Engineer: The target is a bacterial YdhG-like domain-containing protein: MKSPKFNSVEEYLASLDPTKERTLRSVIDLILTQFPELESKMSWNVPNIHRNGKYVVGVCAYKHHLTFSPWSFRVIENFKVRLGKFVLFKNCFQIPVDWEIDEELVKDLVRARLAELD

The starting binder is this nanobody: QVQLVESGGGLVQAGGSLRLSCAASGFTSDHYVFHWYRQAPGKEREWVAAISTFDGSTHYADSVKGRFTISRDNAKNTVYLQMNSLKPEDTAVYYCNVEILVGPFHIKEYWGQGTQVTVSA

Modelled complex:
């Protein structure tokens, strides 16, 4: 089935069941609070976080899990040990829909991606 | 076209073992994740185990850790679930699932038709 088109991050989040919405909103809010130079917007019909037009983080929801991408193969590779409990793809990893957010991991992933862009 | 066919289900007594197989065809990528899910009557489908083709790692739900083992035979393009020390609460239809990385980080998934596992007391 094709997903409906979403015009804003808020519209995307509001389309999710409450557990997924809460988790993804918490991840996005953590990042925007800790890195105030970043902004969120829709790209690829899912929420993304950018610095000056460059992709930093992408997130999306699936039926049984969520996905977090730091937009970098190298960041995923460098974090393999810390990501050891997650199912990995080369550029993203899967998180539970009701994840108890590891705030330090999220912040460190963002810092690593930002360092690549500098 | 990706197709997944499960087999190996059946009736077994508590404490017994079964080996499920998932024969996969139509794969042309180096970045798949295979999953097993299960669904008991009247319950939602739940995740059981995963094996990533990216790094070969395996992952398990807490309810099956130490009892179930997911593995893969690359030559036959087949994924297995070895289920030991089975309990009546393991009774379910077991589904094979593959997730293929497409686009920047988007996933396309495919499901098998399922195989019944029944564990009697």
């Amino acid at each position: 089935m094709k997903s409906p088109k979403f015009n804003s991050v808020e519209e995307y989040l509001a389309s999710l069941d409450p557990t997924k919405e809460r988790t993804l909103r918490s991840v996005i809010d953590l990042i925007l609070t800790q890195f105030p130079e970043l902004e969120s917007k829709m790209s690829w019909n899912v929420p993304n976080i950018h610095r000056n037009g460059k992709y930093v983080v992408g997130v999306c929801a699936y039926k049984h899990h969520l996905t977090f991408s730091p937009w970098s193969f190298r960041v995923i590779e460098n974090f393999k040990v810390r990501l050891g409990k997650f199912v990995l793809f080369k550029n993203c990893f899967q998180i539970p829909v009701d994840w108890e957010i590891d705030e330090e991991l999220v912040k460190d992933l963002v810092r690593a991606r930002l360092a690549e862009l500098d | 076209q990706v197709q997944l066919v499960e087999s190996g289900g059946g009736l077994v007594q508590a404490g017994g073992s079964l080996r499920l197989s998932c024969a996969a065809s139509g794969f042309t990528s180096d970045h798949y994740v295979f999953h097993w899910y299960r669904q008991a009557p009247g319950k939602e489908r739940e995740w059981v185990a995963a094996i990533s083709t990216f790094d070969g790692s395996t992952h398990y739900a807490d309810s099956v850790k130490g009892r179930f083992t997911i593995s893969r035979d690359n030559a036959k393009n087949t994924v297995y679930l070895q289920m030991n020390s089975l309990k009546p609460e393991d009774t379910a239809v077991y589904y094979c699932n593959v997730e293929i990385l497409v686009g920047p980080f988007h996933i396309k998934e495919y499901w098998g038709q399922g195989t019944q596992v029944t564990v009697s007391a």

Where is the site?

Analyst: It spans target strand residues such as Val46, Gly58 and Gln94, loops bearing Trp44, Tyr62, Trp71 and Gly84 through Cys92, and a helix containing Ile76. Numbering is sequential along each chain, not by an antibody scheme. Every structure and binding effect here is computed rather than measured.

Engineer: Call the best design so far the parent. What happens with F54L in its CDR2, plus P104K and F105Y in CDR3?

Analyst: The starting nanobody has no reliable placement, so its residues' contacts are unknown. Predicted binding is weaker, and this mutant cannot be placed either.

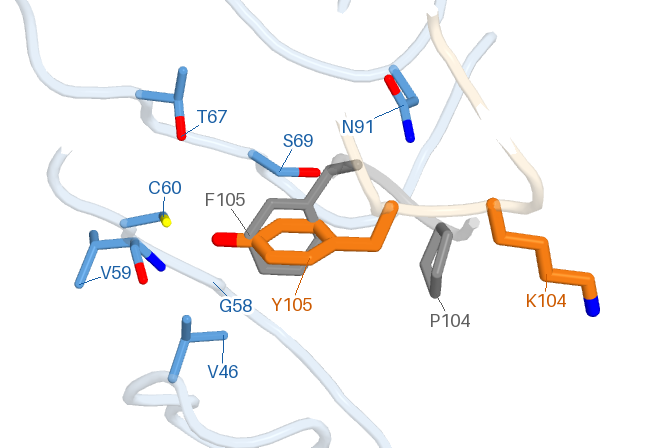
F105Y and P104K with target Val46, Cys60 and Asn91; old side chains are gray, new ones orange and target residues blue. Throughout, dashed lines are the polar contacts of just the one model drawn; the text goes by what most predictions agree on, which may be fewer bonds.

Engineer: And V33L, D55E and P104F, one in each CDR?

Analyst: The calculation disfavors them, and offers no dependable pose to explain why.

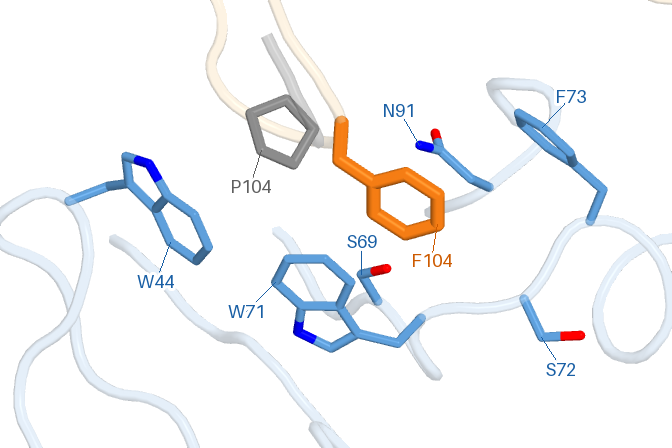
P104F with target Trp44, Trp71 and Phe73.

Engineer: What about I100V in CDR3?

Analyst: It is predicted to be harmless, but brings no gain and is not kept. Valine makes no consistent target contact, so losing a methyl group probably matters little.

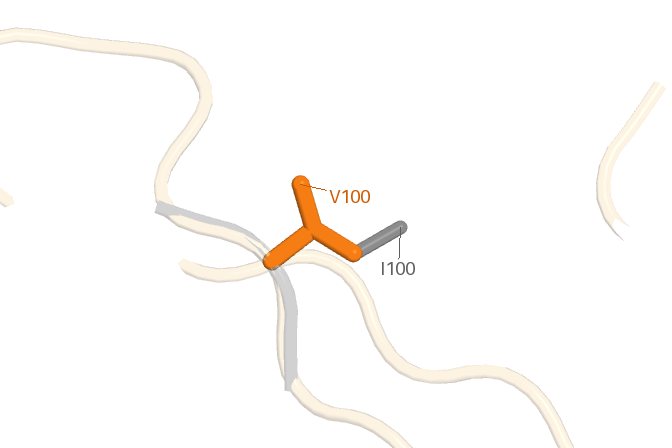
I100V, with no target residue close enough to draw.

Engineer: And P104G alone?

Analyst: Predicted binding is about unchanged, so the parent stays. Glycine hydrogen-bonds through its backbone to target Asn91, an interaction that needs no side chain.

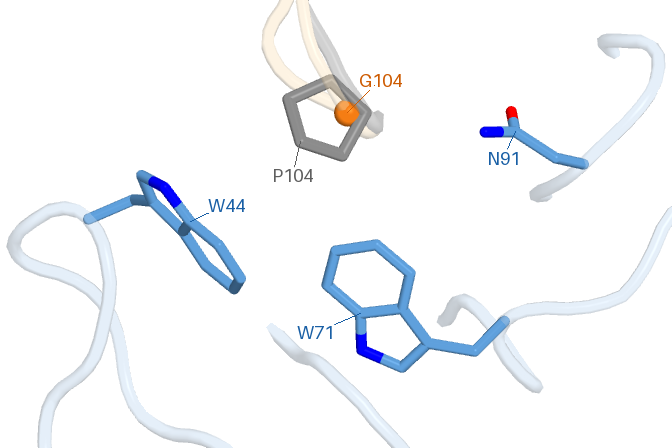
P104G with target Trp44, Trp71 and Asn91.

Engineer: How about S52N in CDR2, with L101F and F105M in CDR3?

Analyst: That mutant is expected to be a weaker binder. Its contacts remain uncertain.

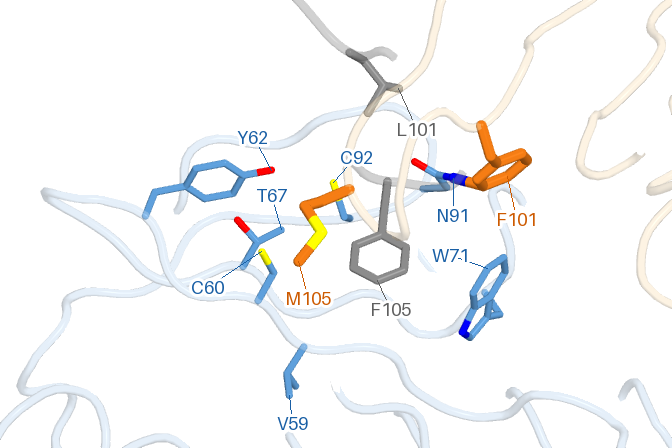
F105M and L101F with target Cys60, Tyr62 and Trp71.

Engineer: V33G, S52A and F54N shrink side chains in CDR1 and CDR2. What follows?

Analyst: Together they are predicted to diminish binding, again without a trustworthy pose.

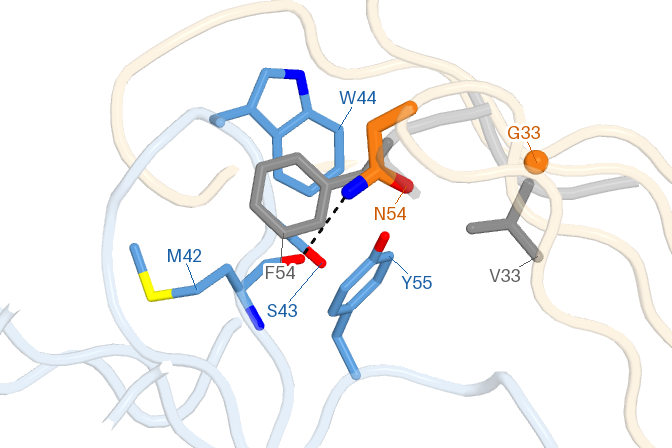
F54N and V33G with target Met42, Trp44 and Tyr55, the parent laid onto the mutant's pose.

Engineer: What of H31W and V33F in CDR1, with F105N?

Analyst: The set is predicted to be harmful. Placement stays unresolved, and no single edit can be blamed.

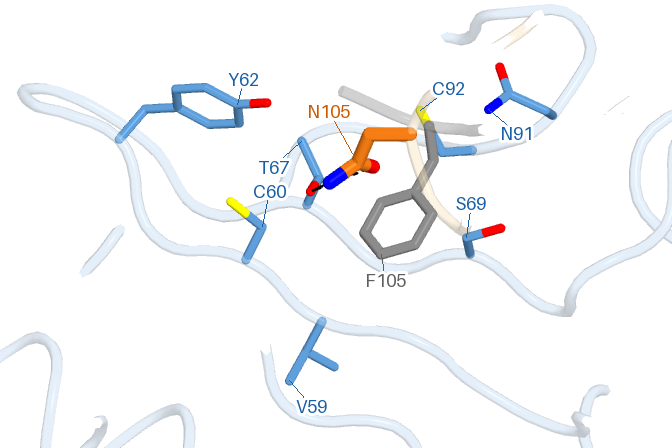
F105N with target Cys60, Tyr62 and Ser69.

Engineer: And H31W with L101W and H106L in CDR3?

Analyst: Predicted binding is weaker, with no reliable contacts to interpret. The starting design remains the parent.

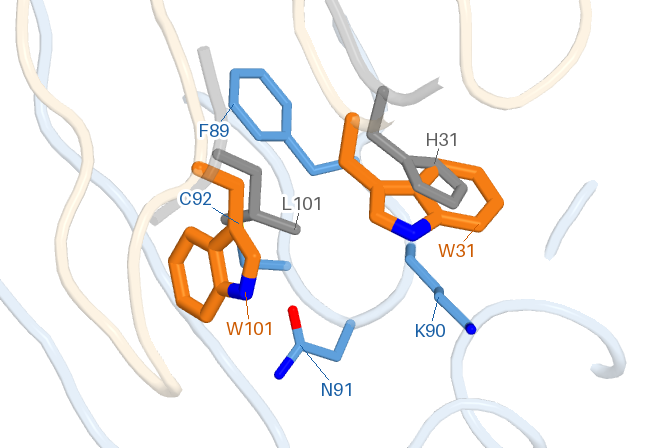
L101W and H31W with target Phe89, Lys90 and Asn91.

Engineer: What does I107Q in CDR3 do?

Analyst: It is predicted to boost binding greatly, and this mutant becomes the parent. The nanobody now has a credible pose. Its Gln107 rests against target Tyr62 and Phe89, hydrogen-bonds to Thr67 and Gln94, and bonds through its backbone to Tyr62. The amide's polar partners may help settle this particular version of CDR3.

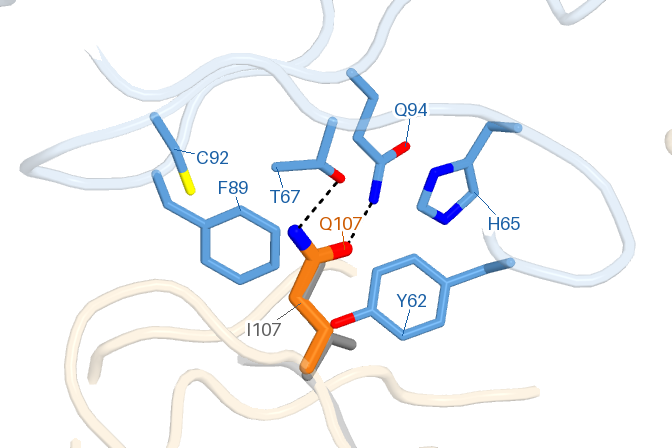
I107Q with target Tyr62, Thr67, Phe89 and Gln94.

Engineer: How do E99F, P104F and F105Y fare in CDR3?

Analyst: The parent's Glu99 hydrogen-bonds to target His65 and Gln94. Its Pro104 lies against target Trp44 and Trp71, and its Phe105 covers target Val46, Gly58, Cys60, Ser69, Trp71 and Cys92. The mutant is strongly disfavored by the calculation and loses its defined pose. Lost hydrogen bonds or added bulk could be responsible.

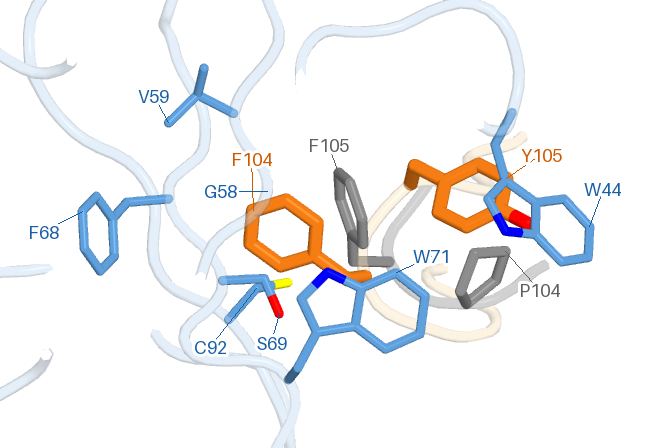
F105Y and P104F laid onto the parent's pose, with target Trp44, Ser69 and Trp71.

Engineer: And F105I alone, replacing the ring on that patch around target Gly58?

Analyst: It is predicted to be harmful and is dropped. Isoleucine reaches target Trp44 but loses Cys60 and Cys92, while binder Gln107 loses its bond to target Thr67. The smaller side chain may fill the patch less well in this parent.

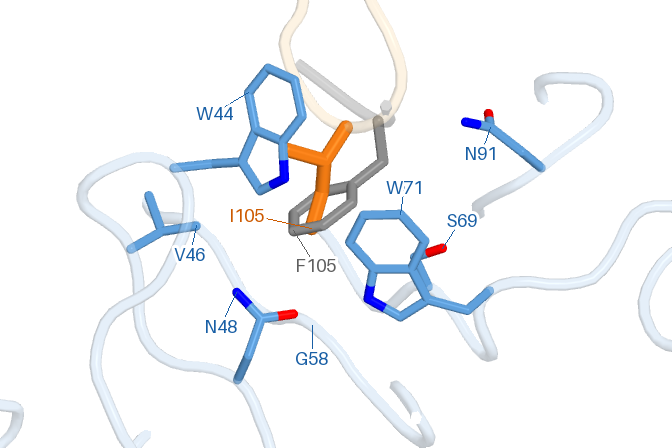
F105I with target Trp44, Val46, Gly58 and Trp71.

Engineer: What if F105I comes with H31N and L101M?

Analyst: Binder Phe105 covers the same patch, while His31 touches target Lys90 and Leu101 touches target Phe89. Predicted binding is stronger, and all three edits carry forward. Asn31 hydrogen-bonds to target Asn91 and the Lys90 backbone, and binder Asp30 gains a salt bridge to that lysine. Met101 reaches target Cys92, which Ile105 gives up. Since F105I alone is disfavored, one or both companions probably supply the gain.

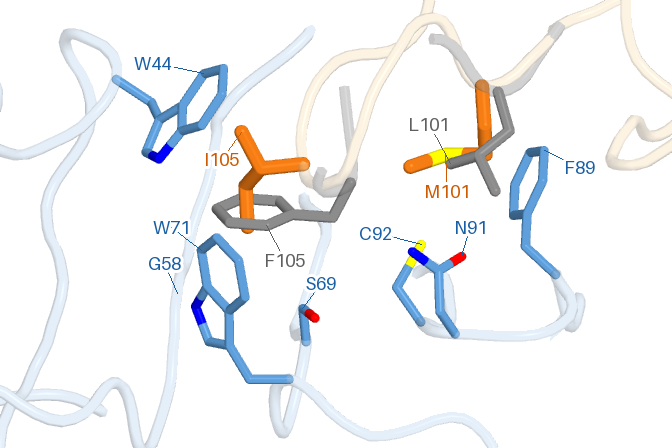
F105I and L101M with target Trp71, Phe89 and Cys92.

Engineer: What about D30Y in CDR1, H59K in CDR2 and P104S?

Analyst: Binder Asp30 makes that salt bridge, and Pro104 meets the two target tryptophans. Binder His59 lies along target Lys85, Phe86 and Val87, bonding to the Phe86 backbone. The mutant is expected to be a much weaker binder and cannot be placed reliably. Removing the salt bridge and putting positive charge near target Lys85 are plausible causes.

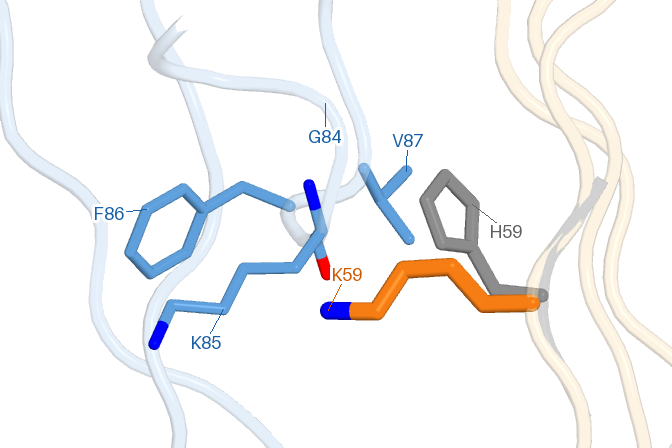
H59K laid onto the parent's pose, with target Lys85, Phe86 and Val87.

Engineer: And D55N in CDR2?

Analyst: Binder Asp55 only grazes target Leu88. The edit is predicted to be neutral and is not kept. Asparagine grazes the same residue, suggesting that this peripheral charge matters little.

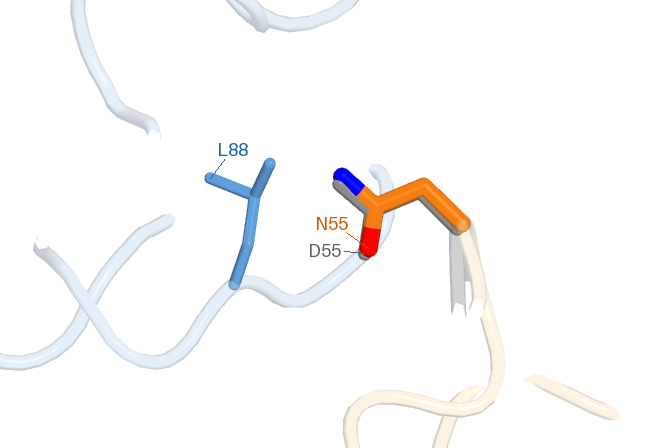
D55N with target Leu88.

Engineer: How about F54I, H59F and I105T?

Analyst: Binder Phe54 spans target Ile76, Glu77 and Leu88 through Lys90. His59 bonds to the target's Phe86 backbone, and Ile105 touches target Trp44, Val46, Gly58 and Trp71. Predicted binding is far weaker, so the parent stands. Ile54 no longer reaches the target helix, Phe59 lacks the hydrogen bond, and Thr105 keeps only target Gly58 and Trp71. Any of these losses could contribute.

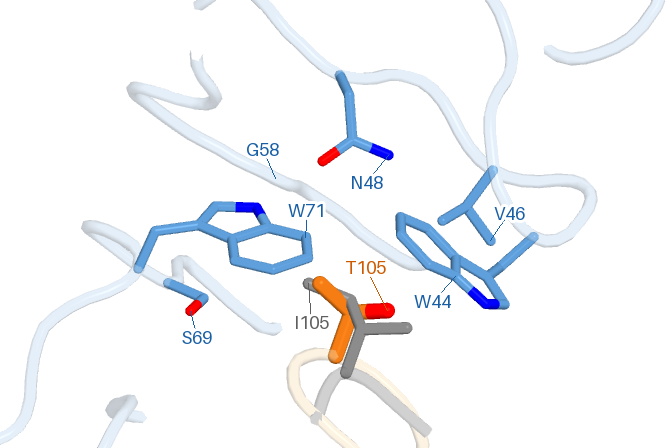
I105T with target Trp44, Val46, Gly58 and Trp71.

Engineer: What of A50M in CDR2, with P104Q and Q107K?

Analyst: Binder Ala50 just brushes target Val87, Pro104 sits against the target tryptophans, and Gln107 contacts target Tyr62 and Phe89. These edits are predicted to diminish binding sharply, leaving no dependable pose. Crowding, a looser loop or the added charge might explain it.

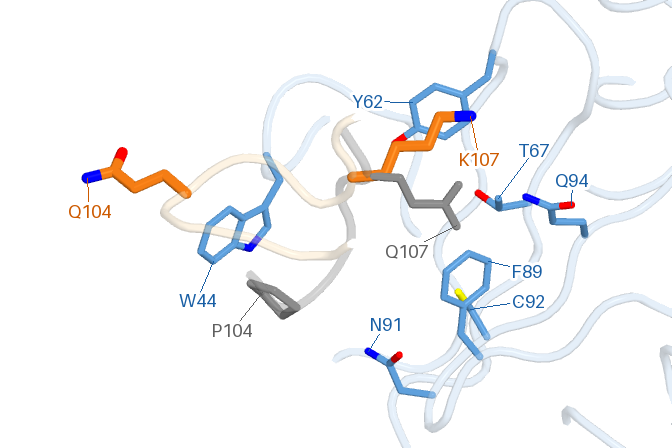
Q107K and P104Q laid onto the parent's pose, with target Trp44, Tyr62 and Phe89.

Engineer: And F34R and H35Q in CDR1, with Q107I?

Analyst: Binder Phe34 has no consistent target contact, His35 scarcely reaches target Gln94, and Gln107 lies against target Tyr62 and Phe89. The calculation favors this mutant, which becomes the parent. Gln35 hydrogen-bonds to target Gln94, and binder Ala50 now rests on target Val87. Ile107, the starting residue, keeps the glutamine's packing and backbone bond, so an amide there appears dispensable in this setting. The Gln35 bond may help, but no edit is isolated, and contacts reveal no role for Arg34.

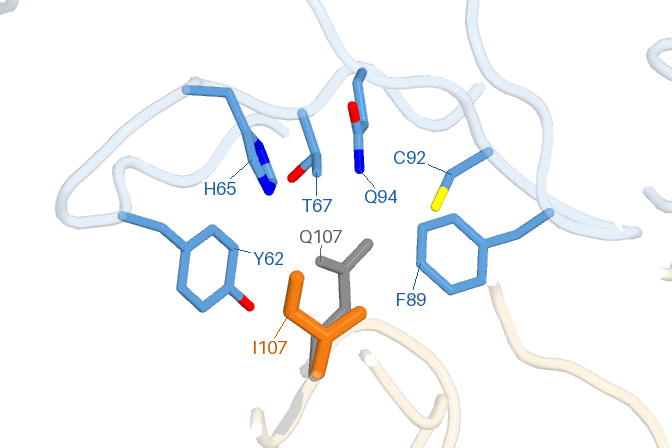
Q107I with target Tyr62, Phe89 and Gln94.

Engineer: Which design is best overall?

Analyst: That mutant, which carries H31N, F34R, H35Q, L101M and F105I and is expected to be a far stronger binder than the start: QVQLVESGGGLVQAGGSLRLSCAASGFTSDNYVRQWYRQAPGKEREWVAAISTFDGSTHYADSVKGRFTISRDNAKNTVYLQMNSLKPEDTAVYYCNVEIMVGPIHIKEYWGQGTQVTVSA

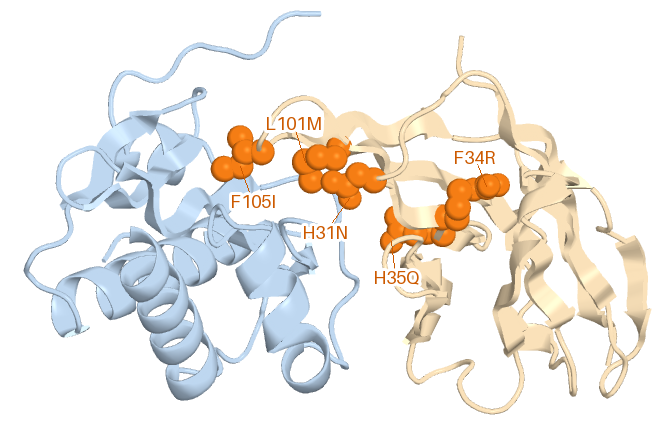
The final complex, with the target pale blue, the binder pale orange and side chains that differ from the start as orange spheres.

Engineer: What does this target want from a binder?

Analyst: The predictions favor gripping the target's Lys85 to Asn91 loop with all three CDRs. In CDR1, that means an acid at 30 for target Lys90, and amides at 31 and 35 for target Asn91 and Gln94. In CDR2, it means an aromatic ring at 54 reaching the helix, and histidine at 59 bonding to the loop's backbone.

In CDR3, they favor glutamate at 99 for target His65 and Gln94, methionine at 101 against target Phe89, and proline at 104 with a hydrophobic residue at 105 beside the target tryptophans. Position 107 supplies packing and a backbone bond to target Tyr62, with glutamine or isoleucine depending on the surrounding sequence.

They disfavor combinations that put large side chains at 104, polar ones at 105 or lysine at 59 or 107, shrink 54, or remove the acids at 30 and 99. Most of these preferences come from grouped edits, so each position's own contribution remains an inference.